Acidic side chains on strands, basic ones in loops and a few hydrophobic groups lie close together at this site on the cyclophilin TM1367-like domain-containing protein from a Thermoproteota archaeon. A binder must cover that mixed surface without leaving buried polar groups unpaired. Here an antibody Fv was edited in steps, each compared with the best design so far. All structures and binding effects were computed, and none was measured.

Target sequence: MLEGVGEYTIKMRTKSGTIKILLTRHLSPITVERLHKSVPLSGLTIKTKDLLYISVNLEGRLERPLRRLKKGQLAFSPANKSIIIALEDLDIDFPVTPLGEVIEGMEVLTSLGTGEKVVLFN

Starting antibody, numbered sequentially along each chain: VH: EVQLVESGGGLVQPGRSLRLSCTTSGFTFHYFYMSWFRQAPGKGLEWVGFIRTKSDGGTAEYAAFVKGRFTISRDDSRSIAYLQMTSLKPEDTAVYYCSRLQRLYKYSYYWGQGTLVTVSS VL: DILMTQTPLSLSVTPGQPASISCKSSQSLLSDDGRSKLYWYLQKPGQSPQLLIYEASYRVSGVPERFSGSGSGTDFTLKIRRVEAEDVGVYYCMQTLQLPNTFGQGTKVEIK

Structure prediction before any mutation:
Amino acid sequence: MLEGVGEYTIKMRTKSGTIKILLTRHLSPITVERLHKSVPLSGLTIKTKDLLYISVNLEGRLERPLRRLKKGQLAFSPANKSIIIALEDLDIDFPVTPLGEVIEGMEVLTSLGTGEKVVLFN
Amino acid sequence: EVQLVESGGGLVQPGRSLRLSCTTSGFTFHYFYMSWFRQAPGKGLEWVGFIRTKSDGGTAEYAAFVKGRFTISRDDSRSIAYLQMTSLKPEDTAVYYCSRLQRLYKYSYYWGQGTLVTVSS
Amino acid sequence: DILMTQTPLSLSVTPGQPASISCKSSQSLLSDDGRSKLYWYLQKPGQSPQLLIYEASYRVSGVPERFSGSGSGTDFTLKIRRVEAEDVGVYYCMQTLQLPNTFGQGTKVEIK
């Protein structure tokens, strides 16, 4: 059953285009499965210099947490109730649950601002 | 589903050349690095090298003992990675595996079934 | 190069009994993200290697709970709480902290 099911490809629709995201189950099995089962999932952006936050109605906890992200990594922040995408390599002041990575469309994210609606979907 | 299938193995004489192919499907090939490993009969696993994505320069890294004789390359349009082996020695006799290497995490989760290379007179 | 040393190299276990495999590295595998870049693979007879534990202690999805990884820095352990027949094969530790990536020699686990 679980052999061969180790990852999911999902998309995020934005005003500037669609990006492709790889979710990797073994990074955080519980949270990755929960996210995958929750799509389509709408969110609102908050953009900083180094991070894109997507505020979402997703329950989750810290799972196998990291405090350093590389550009393109996708994670969940329980404290912020947000999916986050690293726009640069950085150390972060709060732990996050790793989920996967952006595999296409990073350039779309650079054009986004704060307060924009996005949709994660299959 | 992610699939990797090695091919091109066989019996070759010492000093000859052989090209192995790693044919892939089910994932966005151009985003991932591709690794080669080998295992001599009855022996342990050994890293051979990997090739970066074109976006990261398309360069390869090799283990010291195979550097200069082997070349790793990729064809993103066909989703195939290659291991070109030259000046083969009996010590190169092994099952060769390809694996997908995630660019950000640098470990191998998906492996092919392997292809046997036998270097013998 | 980082030398990886596994002990024992061979282990014969009665079904239902525990097994423990040690892996020691010649230098720390701890990365700047706080994780040890140490991986455990199982190669069952006639098969390709399969990943069991990533980054020292995290079970990959679908790996039974009887498998556990522990350790940090230079000393790592893989434990099988109750060995089953399907667990036979050769276990390898591998590091990816630096190139060349290197494996331990392998630990062959057999029943009885």

Step 1 made the light-chain edit V60G in CDR-L2, where valine rested against the target's helical His26. Predicted binding was essentially unchanged, and the edit was not kept. Glycine only grazed His26, and light-chain Ser61 lost contact with target Arg25, suggesting that these contacts contributed little in the starting design.

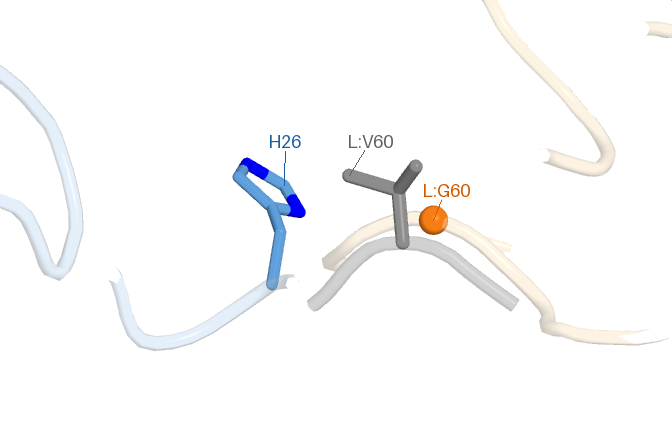
Light-chain V60G beside target His26, with the old side chain in gray, the new in orange and target residues in blue. These views use one predicted model apiece and draw its polar contacts as dashes; a bond that most other predictions lack is treated as absent in the text.

Step 2 combined heavy-chain L104I and Y109K in CDR-H3. The leucine had made a backbone hydrogen bond to target Lys70 and packed against Gly72, Gln73 and Glu101, while the tyrosine lay on target His26. Predicted binding became much weaker, and both edits were dropped. Isoleucine lost the hydrogen bond and the Gly72 contact, and lysine merely brushed target Gly6 and His26. Branching near the backbone or an unpaired charge could have been responsible.

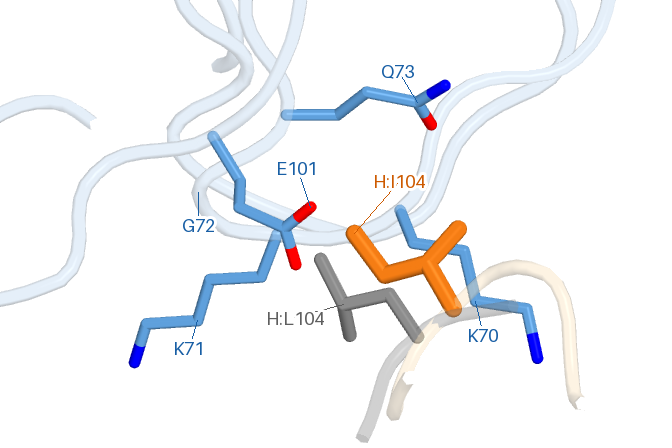
Heavy-chain L104I with target Lys70, Lys71, Gly72, Gln73 and Glu101.

Step 3 paired heavy-chain Y109P with light-chain R35Q. The tyrosine touched target His26; the CDR-L1 arginine hydrogen-bonded to the backbone of target Arg64 and Pro65 and packed against Leu66. The pair gave far weaker predicted binding and was discarded. No reliable complex emerged, so new contacts could not be read. Glutamine lacks arginine's reach and charge, but this step could not separate the edits.

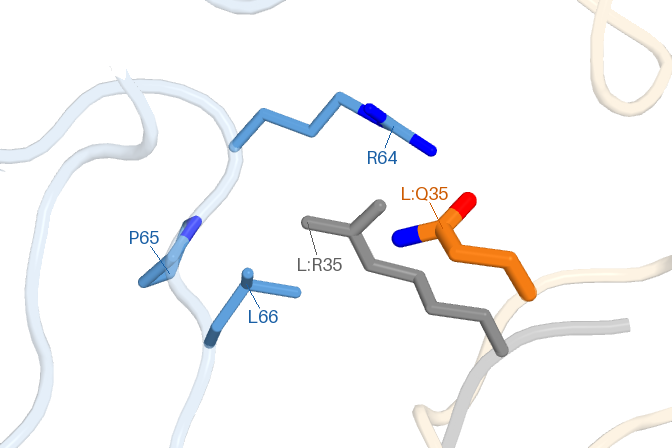
Light-chain R35Q with target Arg64, Pro65 and Leu66.

In step 4, heavy-chain Y105G accompanied light-chain Y54K. The CDR-H3 tyrosine had covered target Leu27, Gln73 and Glu101, and the framework tyrosine had packed against target His26 and Leu27 and hydrogen-bonded to their backbone. Predicted binding weakened sharply, and neither edit was retained. The model could not place the antibody with confidence, perhaps because both rings flanking target Leu27 were gone.

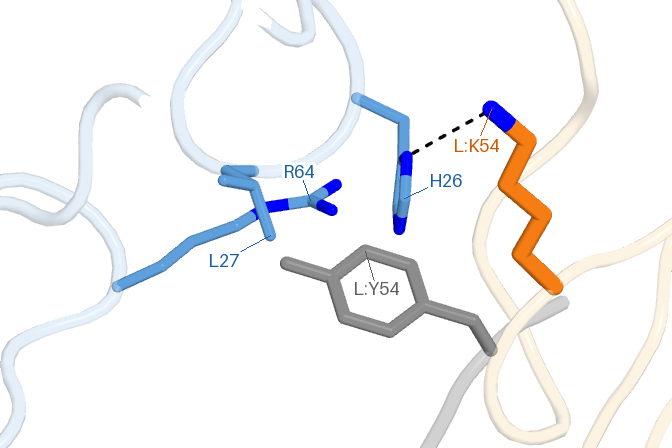
Light-chain Y54K with target His26, Leu27 and Arg64.

Step 5 tested light-chain R35F alone, replacing the arginine that engaged the target loop from Arg64 to Leu66. The result was much weaker predicted binding, so arginine stayed. Again the docking was uncertain. Phenylalanine offers bulk but cannot donate hydrogen bonds to backbone carbonyls, which probably mattered against this loop.

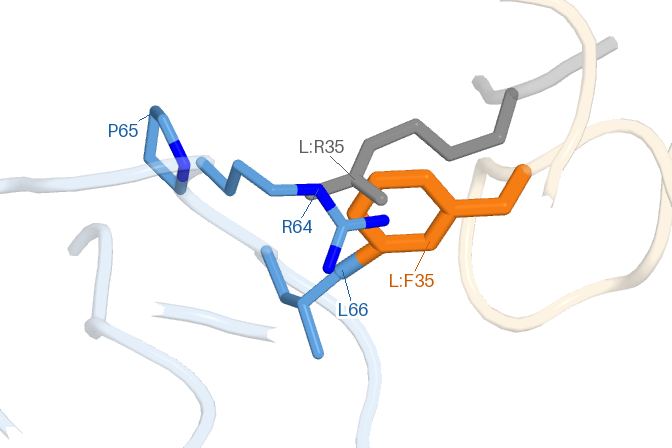
Light-chain R35F with target Arg64, Pro65 and Leu66.

Step 6 introduced heavy-chain T53S in CDR-H2, at a threonine with no persistent target contact. Predicted binding was stronger, and this became the best design so far. Serine also stayed clear of the target, so contacts did not explain the gain.

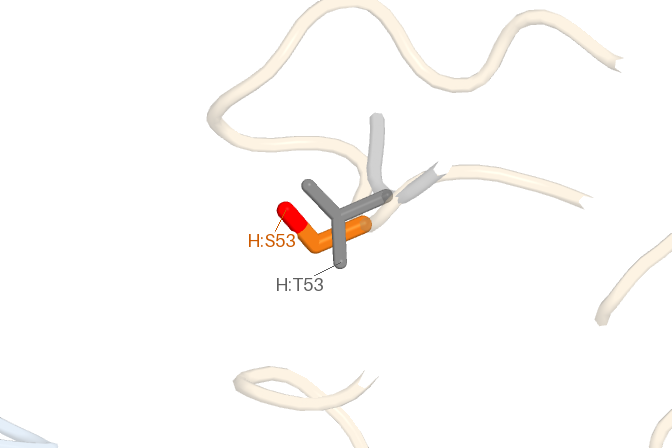
Heavy-chain T53S, with no target residue near enough to be drawn.

Step 7 joined heavy-chain S108N, at a CDR-H3 position without lasting target contact, to light-chain V60I, at the valine against target His26. Together they strengthened predicted binding and were carried forward. Asparagine made no stable contact, while isoleucine kept the packing on His26. The larger aliphatic group may have fitted more snugly, although an indirect effect of asparagine was also possible.

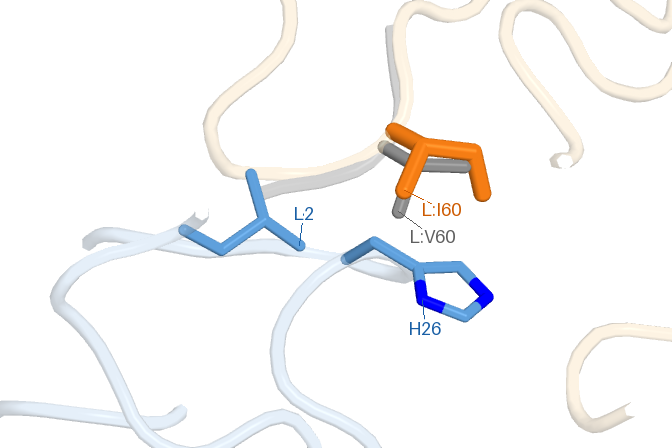
Light-chain V60I with target Leu2 and His26.

Step 8 made light-chain R35I and S61L. The arginine held the target's Arg64 loop, and the serine now both touched and hydrogen-bonded to target Arg25. Predicted binding was far weaker, and the pair was rejected. Isoleucine did not engage the target, and leucine packed against target Arg25 and His26 without the hydrogen bond. Heavy-chain Leu104 and Tyr105 also lost contacts. Removing the arginine was a plausible cause, given step 5.

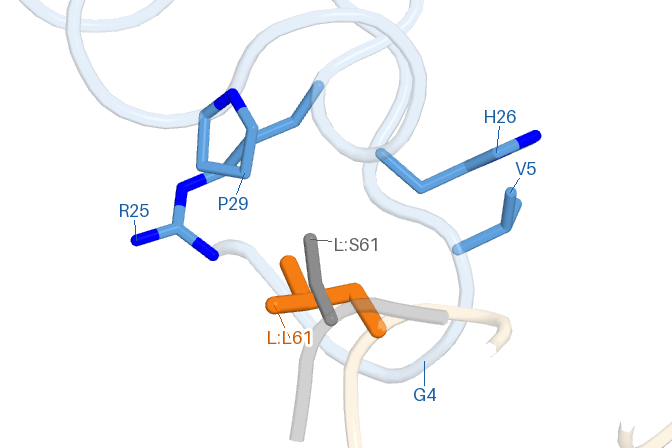
Light-chain S61L with target Gly4, Val5, Arg25, His26 and Pro29.

Step 9 applied heavy-chain R103H and L104N. The arginine only skimmed target Glu101, whereas the leucine bonded through its backbone to target Lys70 and lay against Gly72, Gln73 and Glu101. Predicted binding stayed about level, leaving the best design so far in place. Histidine made no regular contact, but asparagine packed against target Lys70 and Gln73 and hydrogen-bonded to the Lys71 backbone and, through its own backbone, to Gln73. These new bonds may have offset the lost contacts.

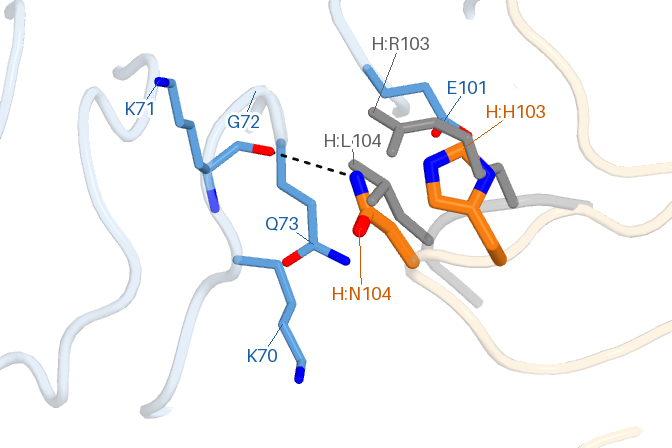
Heavy-chain L104N and R103H with target Lys70, Lys71, Gly72, Gln73 and Glu101.

Step 10 altered CDR-H1 with heavy-chain Y31H and F32I. The tyrosine had hydrogen-bonded to target Glu101 and packed against it and Ile103; the phenylalanine touched target Leu22. A large weakening of predicted binding followed, and the edits were dropped. Histidine kept the hydrogen bond and the Ile103 contact, but isoleucine lost Leu22. Smaller side chains probably covered these strands less well, and a new salt bridge from heavy-chain Arg103 to target Glu101 did not compensate.

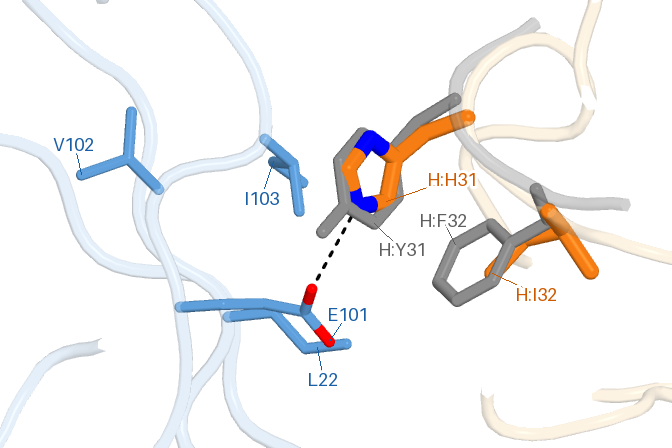
Heavy-chain Y31H and F32I with target Leu22, Glu101, Val102 and Ile103.

Step 11 combined heavy-chain Y107R with light-chain Y58S. The former tyrosine had packed against and hydrogen-bonded to target His26, and the latter lay on target Arg64. Predicted binding fell to a much weaker level, so both tyrosines remained. Arginine touched His26 without the hydrogen bond, serine lost Arg64, and heavy-chain Leu104 lost its bond to target Lys70. Aromatic rings suit histidine and arginine partners, and losing either ring could have contributed.

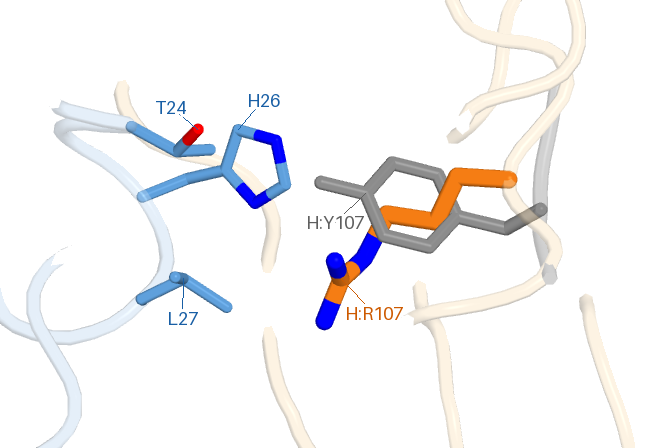
Heavy-chain Y107R with target Thr24, His26 and Leu27.

Step 12 made heavy-chain Q102G alone, removing a CDR-H3 glutamine that hydrogen-bonded to target Glu101. Predicted binding grew stronger, giving a new best design so far. Glycine had no consistent target contact, but heavy-chain Tyr105 gained packing against target Gly100. Extra room or backbone freedom may have let the loop settle, outweighing the lost bond.

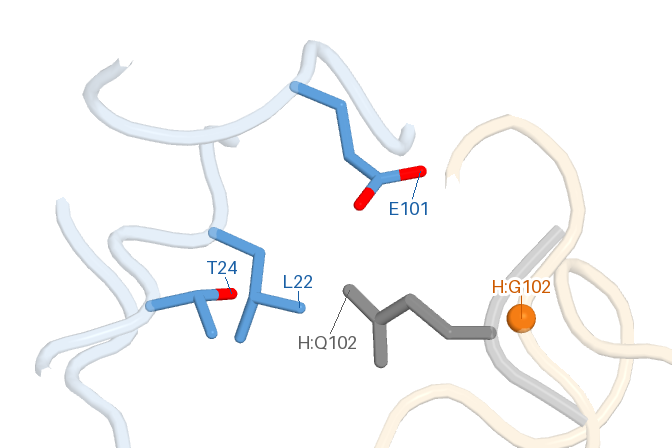
Heavy-chain Q102G with target Leu22, Thr24 and Glu101.

Step 13 paired heavy-chain Y109P with light-chain Y58F, replacing tyrosines that touched target His26 and Arg64, respectively. This combination had stronger predicted binding and was kept. Phenylalanine preserved the Arg64 packing, and proline met target Val5. Heavy-chain Tyr110 gained packing on target Gly4 and Val5 and a hydrogen bond to the Val5 backbone, although light-chain Arg35 lost its bond to target Pro65. Closer engagement of the target's N-terminal loop may explain the gain. Proline's acceptance here also pointed to R35Q as the likelier problem in step 3.

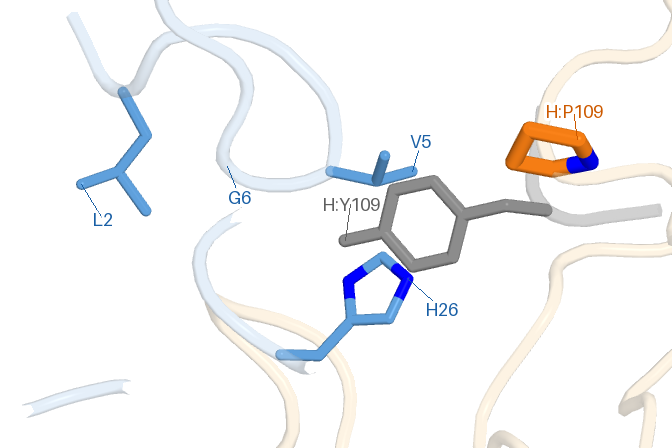
Heavy-chain Y109P with target Leu2, Val5, Gly6 and His26.

Step 14 brought together heavy-chain Y31N and light-chain F58L. The tyrosine engaged target Glu101 and Ile103, and the phenylalanine lay on target Arg64. Predicted binding was weaker, and the edits were not adopted. Asparagine retained only Ile103. Leucine still touched Arg64, but light-chain Arg35 now sat near that like charge. Lost coverage of Glu101 or charge repulsion could have accounted for the decline.

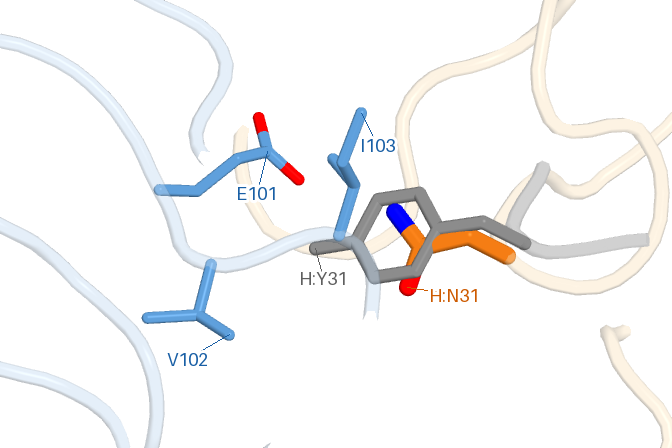
Heavy-chain Y31N with target Glu101, Val102 and Ile103.

Step 15 made heavy-chain Y31H and R103L, replacing the tyrosine on target Glu101 and Ile103 and an arginine with no sustained target contact. The pair made predicted binding much weaker and was set aside. Histidine reproduced the tyrosine's contacts and leucine grazed Glu101, so the edited positions offered little explanation. Elsewhere, heavy-chain Tyr105 and Tyr110 lost hydrogen bonds to target Gly100 and Glu7, although the light chain gained others.

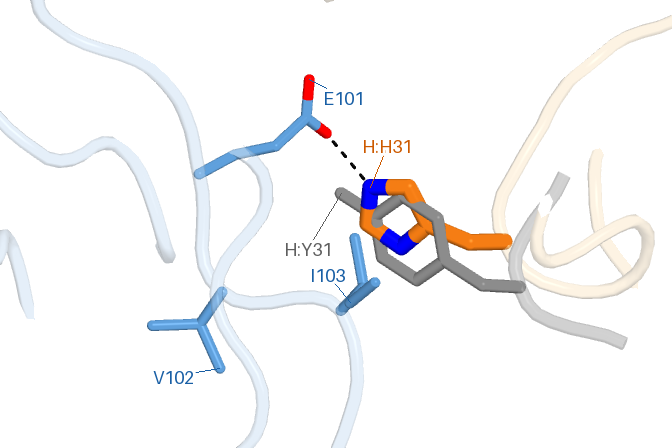
Heavy-chain Y31H with target Glu101, Val102 and Ile103.

The best design overall came from step 13 and carried heavy-chain T53S, Q102G, S108N and Y109P with light-chain Y58F and V60I. Its predicted binding was far stronger than that of the start, and its interface was modelled with confidence.

Final sequence: VH: EVQLVESGGGLVQPGRSLRLSCTTSGFTFHYFYMSWFRQAPGKGLEWVGFIRSKSDGGTAEYAAFVKGRFTISRDDSRSIAYLQMTSLKPEDTAVYYCSRLGRLYKYNPYWGQGTLVTVSS VL: DILMTQTPLSLSVTPGQPASISCKSSQSLLSDDGRSKLYWYLQKPGQSPQLLIYEASFRISGVPERFSGSGSGTDFTLKIRRVEAEDVGVYYCMQTLQLPNTFGQGTKVEIK

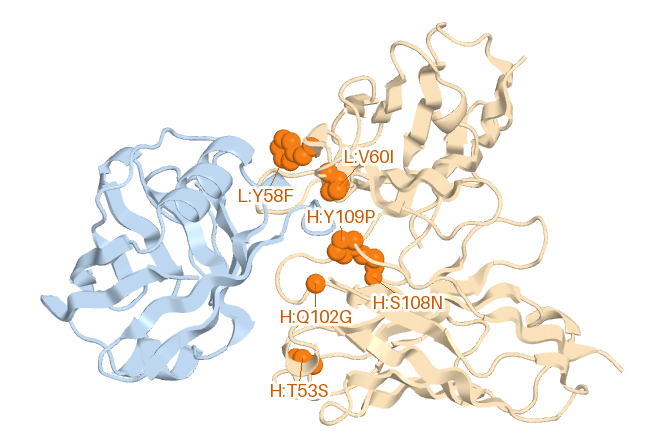
The final complex, with the target in pale blue, the antibody in pale orange and side chains differing from the start as orange spheres.

The predictions favored a long, positive hydrogen-bond donor, light-chain Arg35, against the backbone around target Arg64, and aromatic rings over much of the remaining site. Heavy-chain Tyr31 and Phe32 covered target Glu101, Ile103 and Leu22. Heavy-chain Tyr105 and Tyr107 and light-chain Tyr54 surrounded target His26 and Leu27, while light-chain Phe58 met target Arg64 without needing a hydroxyl. These rings were only ever removed in paired edits, so their individual worth remained uncertain.

The favored design also had glycine at heavy-chain position 102 and serine at 53, compact nonpolar groups near target Val5 (heavy-chain Pro109 and light-chain Ile60), and heavy-chain Tyr110 bonded to target Val5 and Glu7. Heavy-chain position 104 accepted leucine or asparagine, each hydrogen-bonding to the target stretch from Lys70 to Gln73. Salt bridges from heavy-chain Arg100 to target Glu7 and from light-chain Asp32 to target Arg68 were present but untested. The predictions argued against replacing light-chain Arg35 with a neutral residue, shrinking heavy-chain Tyr31, or stripping the rings from around target His26 and Leu27.